Side-chain replacements in a minibinder against a winged helix-turn-helix domain

This site on a winged helix-turn-helix domain-containing protein from Nitrosomonadales posed a problem of mixed chemistry. Its helices presented hydrophobic side chains beside acidic and basic ones, so a binder had to cover nonpolar surface without stranding charges. All structures and binding effects described here came from computation rather than measurement.

Target sequence: MNKKIPPHKKVAFTEINQQFTGDGAKQQCARLLRALRLFSINTFEASRGLGVYHPPARILQLRKKGFYIETVWQVIEAENGDKHRVGCYVLRRDVNHE

Starting binder sequence: QIYVLRMGAPVRVVDGPVKSEEEARRIAEKIAKENGYDKLIKLRKVGKYVLLLYKDKNGNEMMIIAELQ

The predicted pose of the binder on its target:
Amino acid sequence: MNKKIPPHKKVAFTEINQQFTGDGAKQQCARLLRALRLFSINTFEASRGLGVYHPPARILQLRKKGFYIETVWQVIEAENGDKHRVGCYVLRRDVNHE
Amino acid sequence: QIYVLRMGAPVRVVDGPVKSEEEARRIAEKIAKENGYDKLIKLRKVGKYVLLLYKDKNGNEMMIIAELQ
């Protein structure tokens, strides 16, 4: 079963992935943070769209840096009609932006 | 369609055909200015989409993505 990334997120991800290339944890955190400044990101979107293979670990690193990130549950629908609960991250305060 | 994106908010979808990059910029500027996002930081075309990034006076961002028809 393949979950779908919304078109507006795909467009944003193309831009973010060009801005922060590489597979190290620092670059994964940068991509994830950049996306979180625009919209919520579930674990599927983080891994498949941003190359953030272990989203909880990267989120912990961001939280330790002072970013207020909430984890909420999101229900998404699979291609076969089944519904799945996934973790979804929301940036509530960007303390390092300013 | 036009997608309006910012931290902590659900996506806002605005109806209407957008025929050109110039039209997309005009519409996006109106939306951004009405919400206090007065500084255009980036404009890019990605396939059939125009991506516009704005900042407000506090450095908060609004991204607007317009699908060209």

The 69-residue binder laid its β-sheet across the target's His8, Val11, Leu38 and Phe39, with salt bridges to Glu15 and Arg34. Below, every replacement is in the binder, and every residue it touches belongs to the target.

(1) The first mutant combined M7L, L53I and E61P. Loop residue Met7 had packed on Arg37 and Leu91 and shared a backbone hydrogen bond with Arg37; in the sheet, Leu53 had grazed Arg34 and Glu61 had formed a salt bridge with it. Relative to the starting design, these replacements made a much poorer predicted binder. Leu7 kept methionine's contacts and Ile53 reached Glu15, but Pro61 merely rested against Arg34, and binder Arg6 lost its backbone bond to target Leu38. Proline, lacking both charge and an amide hydrogen, was the likeliest cause.

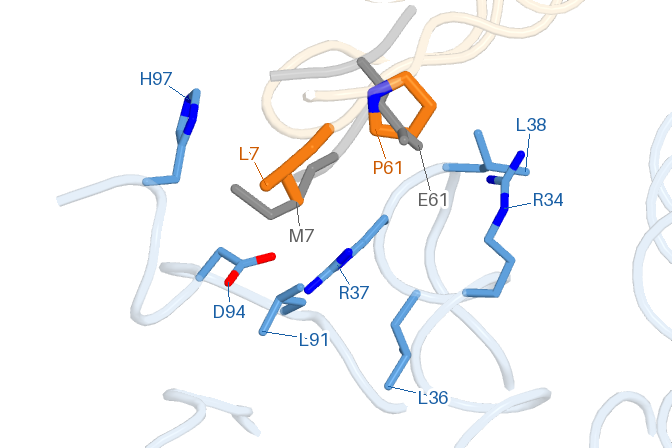
M7L and E61P near target Arg34, Arg37 and Leu91, with old side chains gray, new ones orange and target residues blue. Dashes in these pictures mark polar contacts in a single prediction; the text counts only contacts that most of the models share.

(2) V46I and L53I altered neighbouring strands, where Val46 had touched Val11 and Thr14, and Leu53 had brushed Arg34. Modelled with the target, this mutant was seemingly a stronger binder, and it became the best design so far. Ile46 lay against Thr14 and Ile53 against Glu15, while binder Met63 and Ile65 reached target Ala12, although the Arg6 backbone bond was lost. Strand-favoring isoleucines may together have seated the sheet better on the helix.

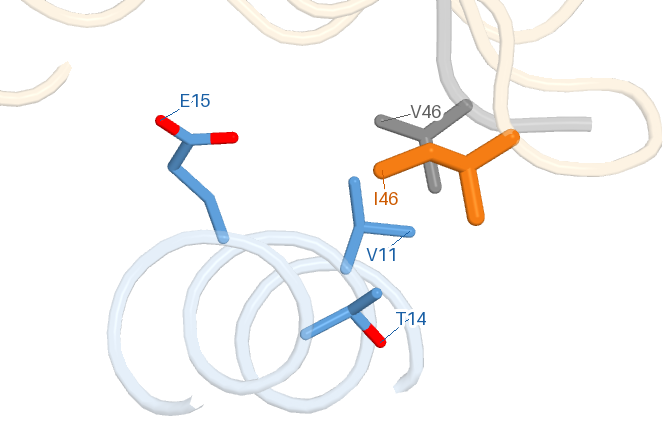
V46I beside target Val11, Thr14 and Glu15.

(3) R44Q and E61K replaced Arg44, which had paired with Glu15 and hydrogen-bonded to Gln18, and Glu61, the partner of Arg34. Against the best design so far, the mutant was predicted to bind much more weakly. Gln44 and Lys61 made only glancing contacts. Both salt bridges were gone, and lysine probably added repulsion near Arg34.

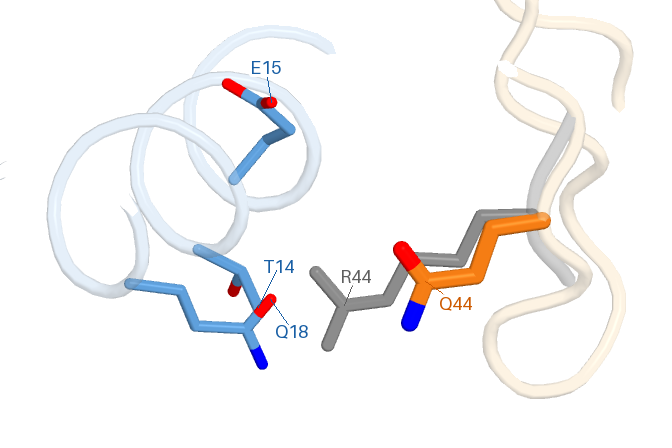
R44Q beside target Glu15 and Gln18.

(4) Y3M, R44K and I46P changed Tyr3, which had rested on His8, Arg44 at Glu15 and Gln18, and Ile46 at Thr14. They made a far poorer predicted binder, with no reliable bound arrangement from which to read contacts. Proline might have disrupted the third strand.

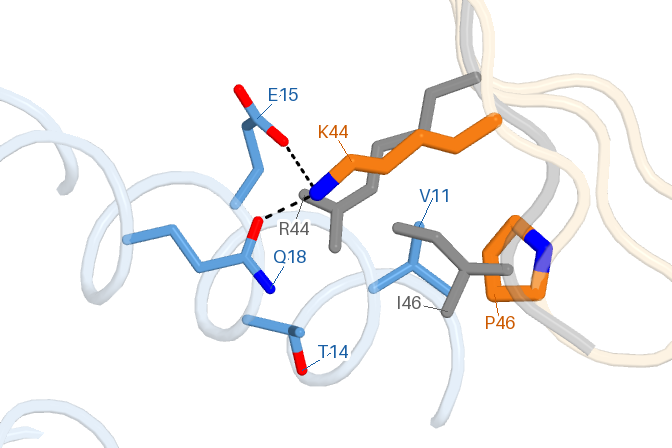
R44K and I46P with target Thr14, Glu15 and Gln18.

(5) M7L was combined with K30R in the binder's helix and I41E in its third strand. Met7 had contacted Arg37, Leu91, Arg93 and Asp94; Lys30 and Ile41 had no persistent partners. The modelled mutant appeared to bind more strongly and became the best design so far. Leu7 retained the backbone bond and all the packing except that on Arg93, while Arg30 and Glu41 stayed off the interface. The contacts did not explain the gain.

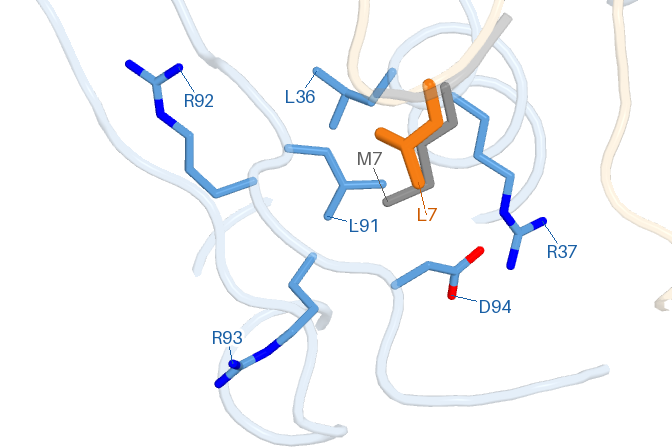
M7L among target Arg37, Leu91, Arg93 and Asp94.

(6) R6A, R44A and Y49F replaced Arg6, which had skimmed Arg37 and Leu38, Arg44 at Glu15 and Gln18, and Tyr49 on Val11. Predicted binding was much weaker than for the best design so far. Ala6 and Phe49 preserved their predecessors' contacts, whereas Ala44 reached nothing, which pointed to the loss of arginine's polar interactions.

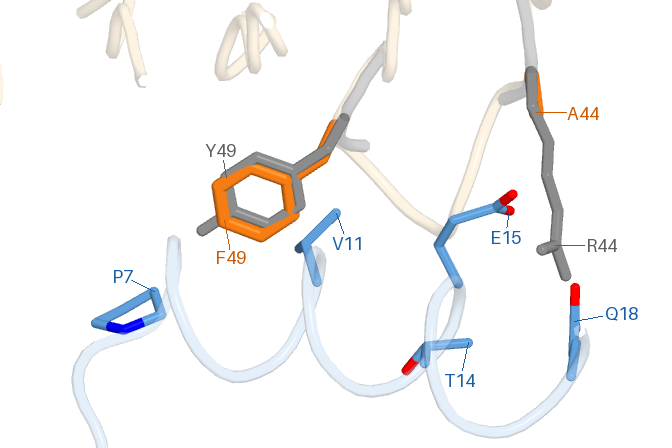
Y49F and R44A with target Val11, Glu15 and Gln18.

(7) L5M and E61P altered Leu5, in the first strand against Leu38 and Phe39, and Glu61, which had bridged to Arg34 and touched Leu38. They made a poorer predicted binder. Met5 kept both hydrophobic partners, but Pro61 only grazed Arg37 and Leu38. The missing salt bridge was again a plausible cause.

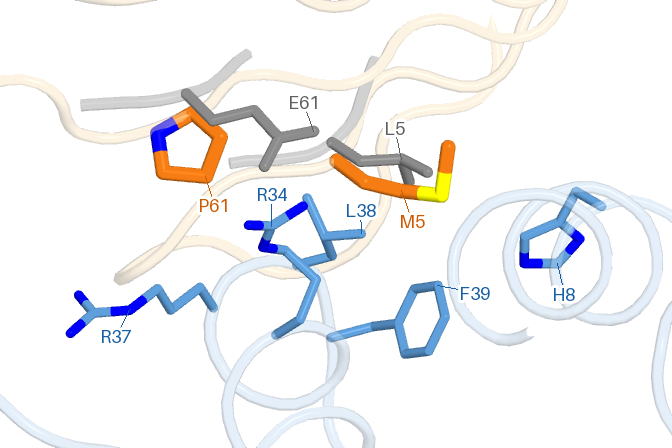
L5M and E61P near target Arg34, Leu38 and Phe39.

(8) L5R and L51M replaced the leucines covering Leu38 and Phe39, and Val11 and Glu15, respectively. In the model this mutant was seemingly a far weaker binder, and its placement was uncertain. Burying arginine's charge against hydrophobic side chains would probably have been costly.

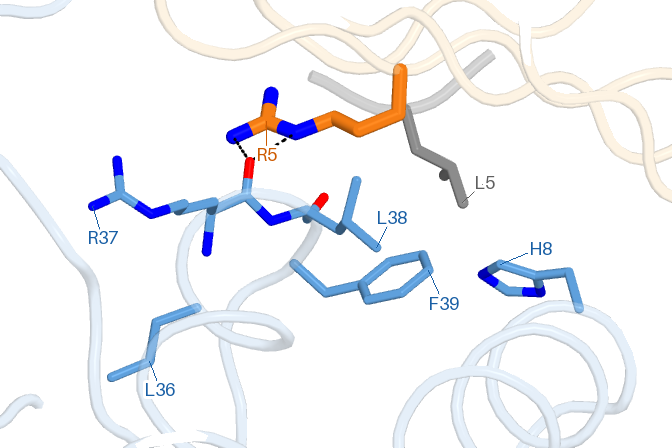
L5R with target His8, Leu38 and Phe39.

(9) L5A, L51Y and I65F changed the same leucines and Ile65, which had packed on His8, Val11 and Ala12. The mutant was expected to bind much more weakly, and no dependable complex emerged. Alanine may have left a cavity while the two aromatic rings crowded the target helix.

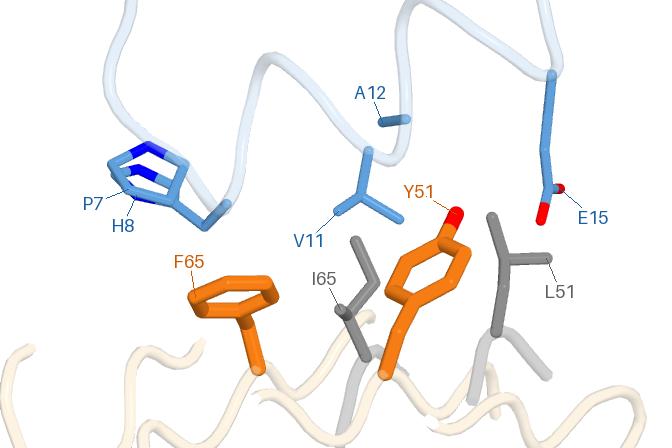
I65F and L51Y with target His8, Val11, Ala12 and Glu15.

(10) I46F and Y49L replaced Ile46, by then touching both Val11 and Thr14, and Tyr49 on Val11. They made a much poorer predicted binder than the best design so far. Both positions kept their partners and Leu49 added Pro7, although binder Ile65 left target Ala12. These small shifts hardly explained the result; a bulky ring at position 46 may have fitted badly.

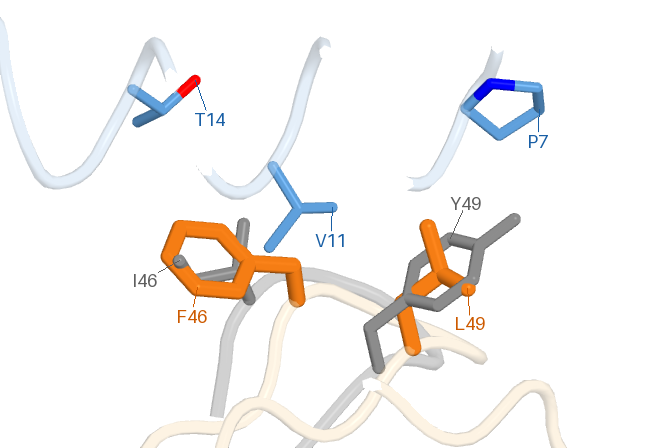
I46F and Y49L beside target Pro7, Val11 and Thr14.

(11) K42M, I46Q and E61L removed the Lys42 salt bridge to Glu15, the Ile46 packing on Val11 and Thr14, and the Glu61 bridge to Arg34. The modelled mutant appeared to bind far more weakly. Met42 and Leu61 still touched those charged partners, and Gln46 hydrogen-bonded to Glu15, but binder Arg44 lost its bond to target Gln18. Packing and new hydrogen bonds apparently could not replace the ion pairs.

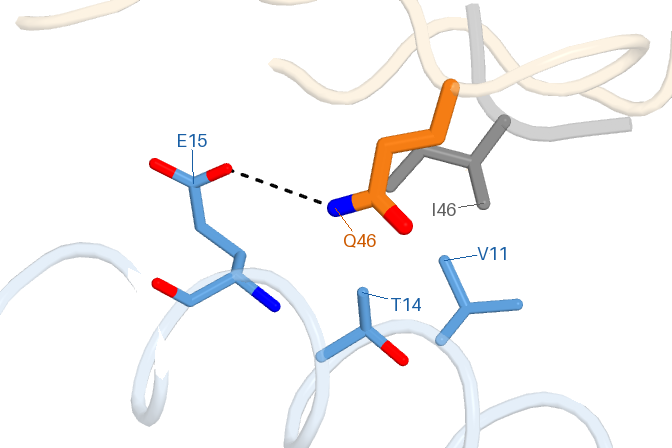
I46Q beside target Val11, Thr14 and Glu15.

(12) Y3F, R6A and L7M altered Tyr3 on His8, Arg6 at the fringe of Arg37 and Leu38, and Leu7 on Arg37, Leu91 and Asp94. This mutant and the best design so far were predicted to bind about equally, and the latter was kept. Phe3 still covered His8, and Met7 held the backbone bond while exchanging Asp94 for Arg93. The tyrosine hydroxyl and the Arg6 side chain thus seemed dispensable.

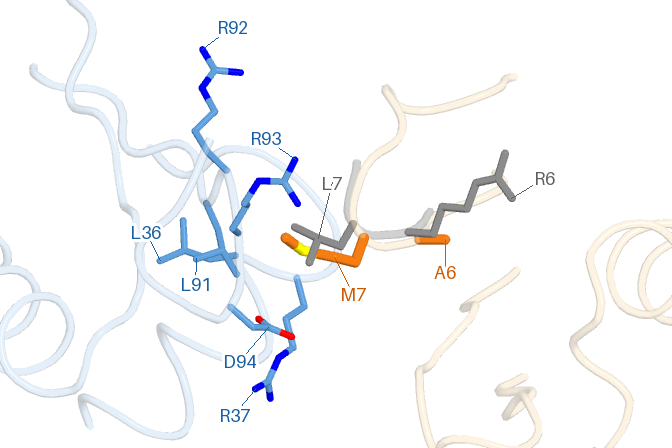
L7M and R6A near target Arg37, Leu91, Arg93 and Asp94.

(13) L7A and I53T shortened Leu7, which had spanned Arg37, Leu91 and Asp94, and Ile53, which had lain on Glu15. They made a far poorer predicted binder. Ala7 retained the backbone bond but packed only on Arg37, Thr53 left Glu15, and the sheet lost contact with target Ala12. Reduced nonpolar packing at both positions was the likely reason.

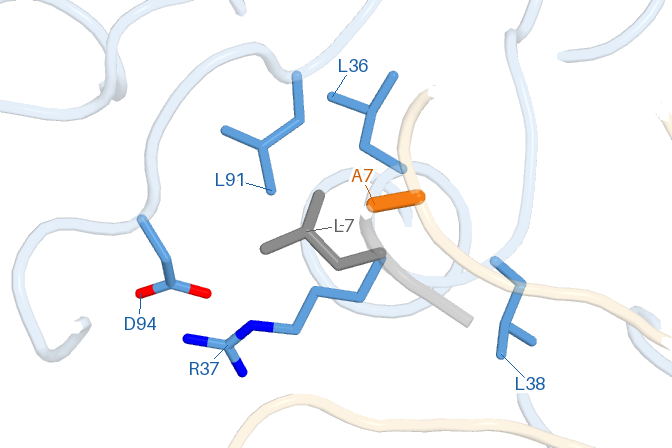
L7A near target Arg37, Leu91 and Asp94.

(14) Y3T, L5I and Y49W changed Tyr3 on His8, Leu5 on Leu38 and Phe39, and Tyr49 on Val11. As modelled, the mutant was seemingly a much weaker binder. All three positions kept their partners, with Ile5 adding His8 and Trp49 adding Pro7, yet binder Leu7 lost its backbone bond to Arg37. The altered shapes may have displaced the loop.

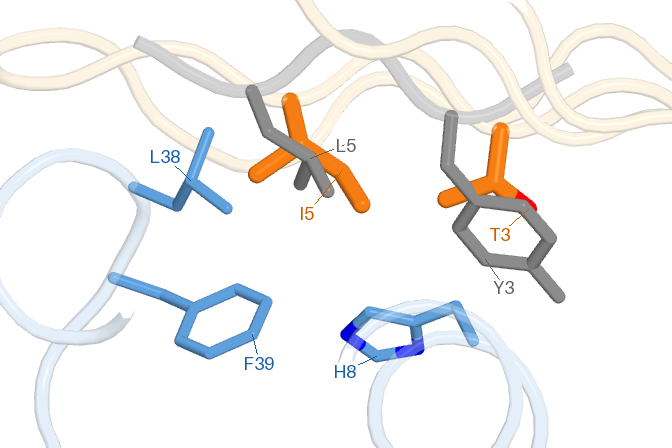
L5I and Y3T beside target His8, Leu38 and Phe39.

(15) L5V and L7I introduced β-branched residues where leucines had touched Leu38 and Phe39, and Arg37, Leu91 and Asp94. Computed binding was much weaker than for the best design so far. Val5 kept its partners, but Ile7 lost the backbone bond and touched only Arg37. Branching close to the main chain perhaps hindered the loop's approach.

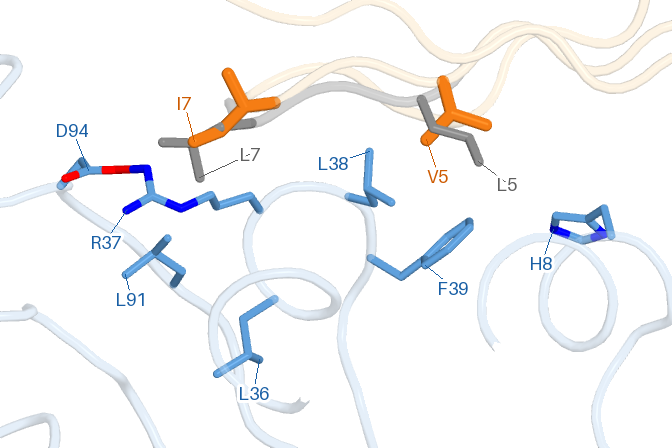
L7I and L5V near target Arg37, Leu38, Phe39 and Leu91.

(16) L7P, R44Q and I53L replaced Leu7 at Arg37, Leu91 and Asp94, Arg44 at Glu15 and Gln18, and Ile53 at Glu15. They made a poorer predicted binder. Pro7 lost the backbone bond, Gln44 bonded to Gln18 without a salt bridge, and Leu53 only brushed Arg34. These losses suggested why binding fell, but not why it fell less than in other mutants at positions 7 and 44.

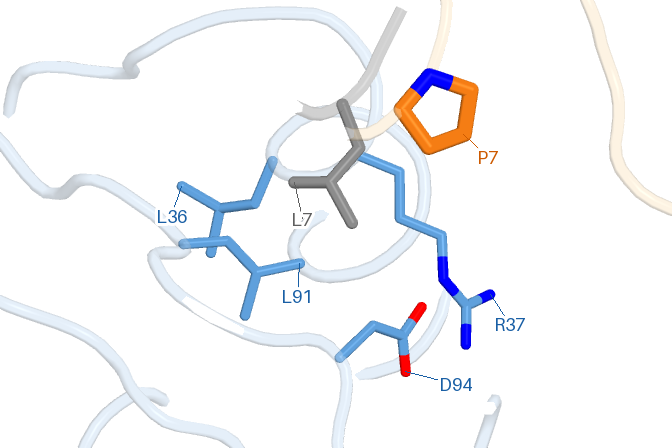
L7P near target Arg37, Leu91 and Asp94.

The best design overall was mutant 5, carrying M7L, K30R, I41E, V46I and L53I. It had a confidently modelled interface and was predicted to bind far better than the starting design.

Final binder sequence: QIYVLRLGAPVRVVDGPVKSEEEARRIAERIAKENGYDKLEKLRKIGKYVLLIYKDKNGNEMMIIAELQ

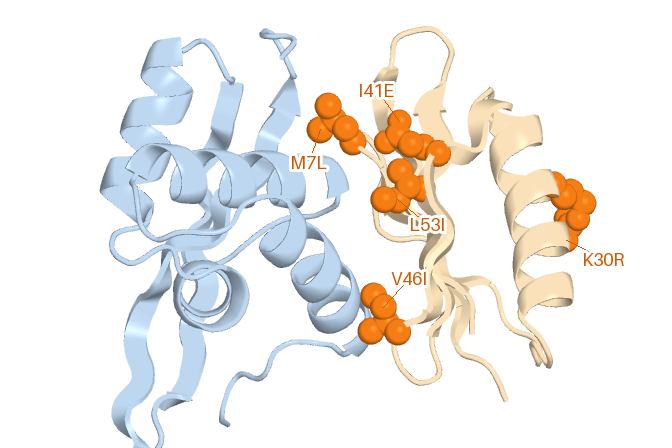
The final complex, with the target pale blue, the binder pale orange and side chains that differ from the start as orange spheres.

Because replacements always came in groups, preferences at single positions remained inferences. The predictions favored an aliphatic centre on the binder: Leu5 against target Leu38 and Phe39, and Ile46, Leu51, Ile53, Met63 and Ile65 along the helix bearing Val11, Ala12, Thr14 and Glu15. Aromatic rings suited binder positions 3 and 49, over target His8 and Val11. At position 7, leucine or methionine reached target Leu91 while keeping the backbone bond to Arg37.

Around this centre the predictions favored complementary charges, with binder Lys42 and Arg44 facing target Glu15, and binder Glu61 facing target Arg34. They argued against removing those charges, placing proline in the strands or at position 7, shrinking or β-branching the leucines at 5 and 7, burying a charge at 5, and forcing aromatic rings into positions 46, 51 and 65.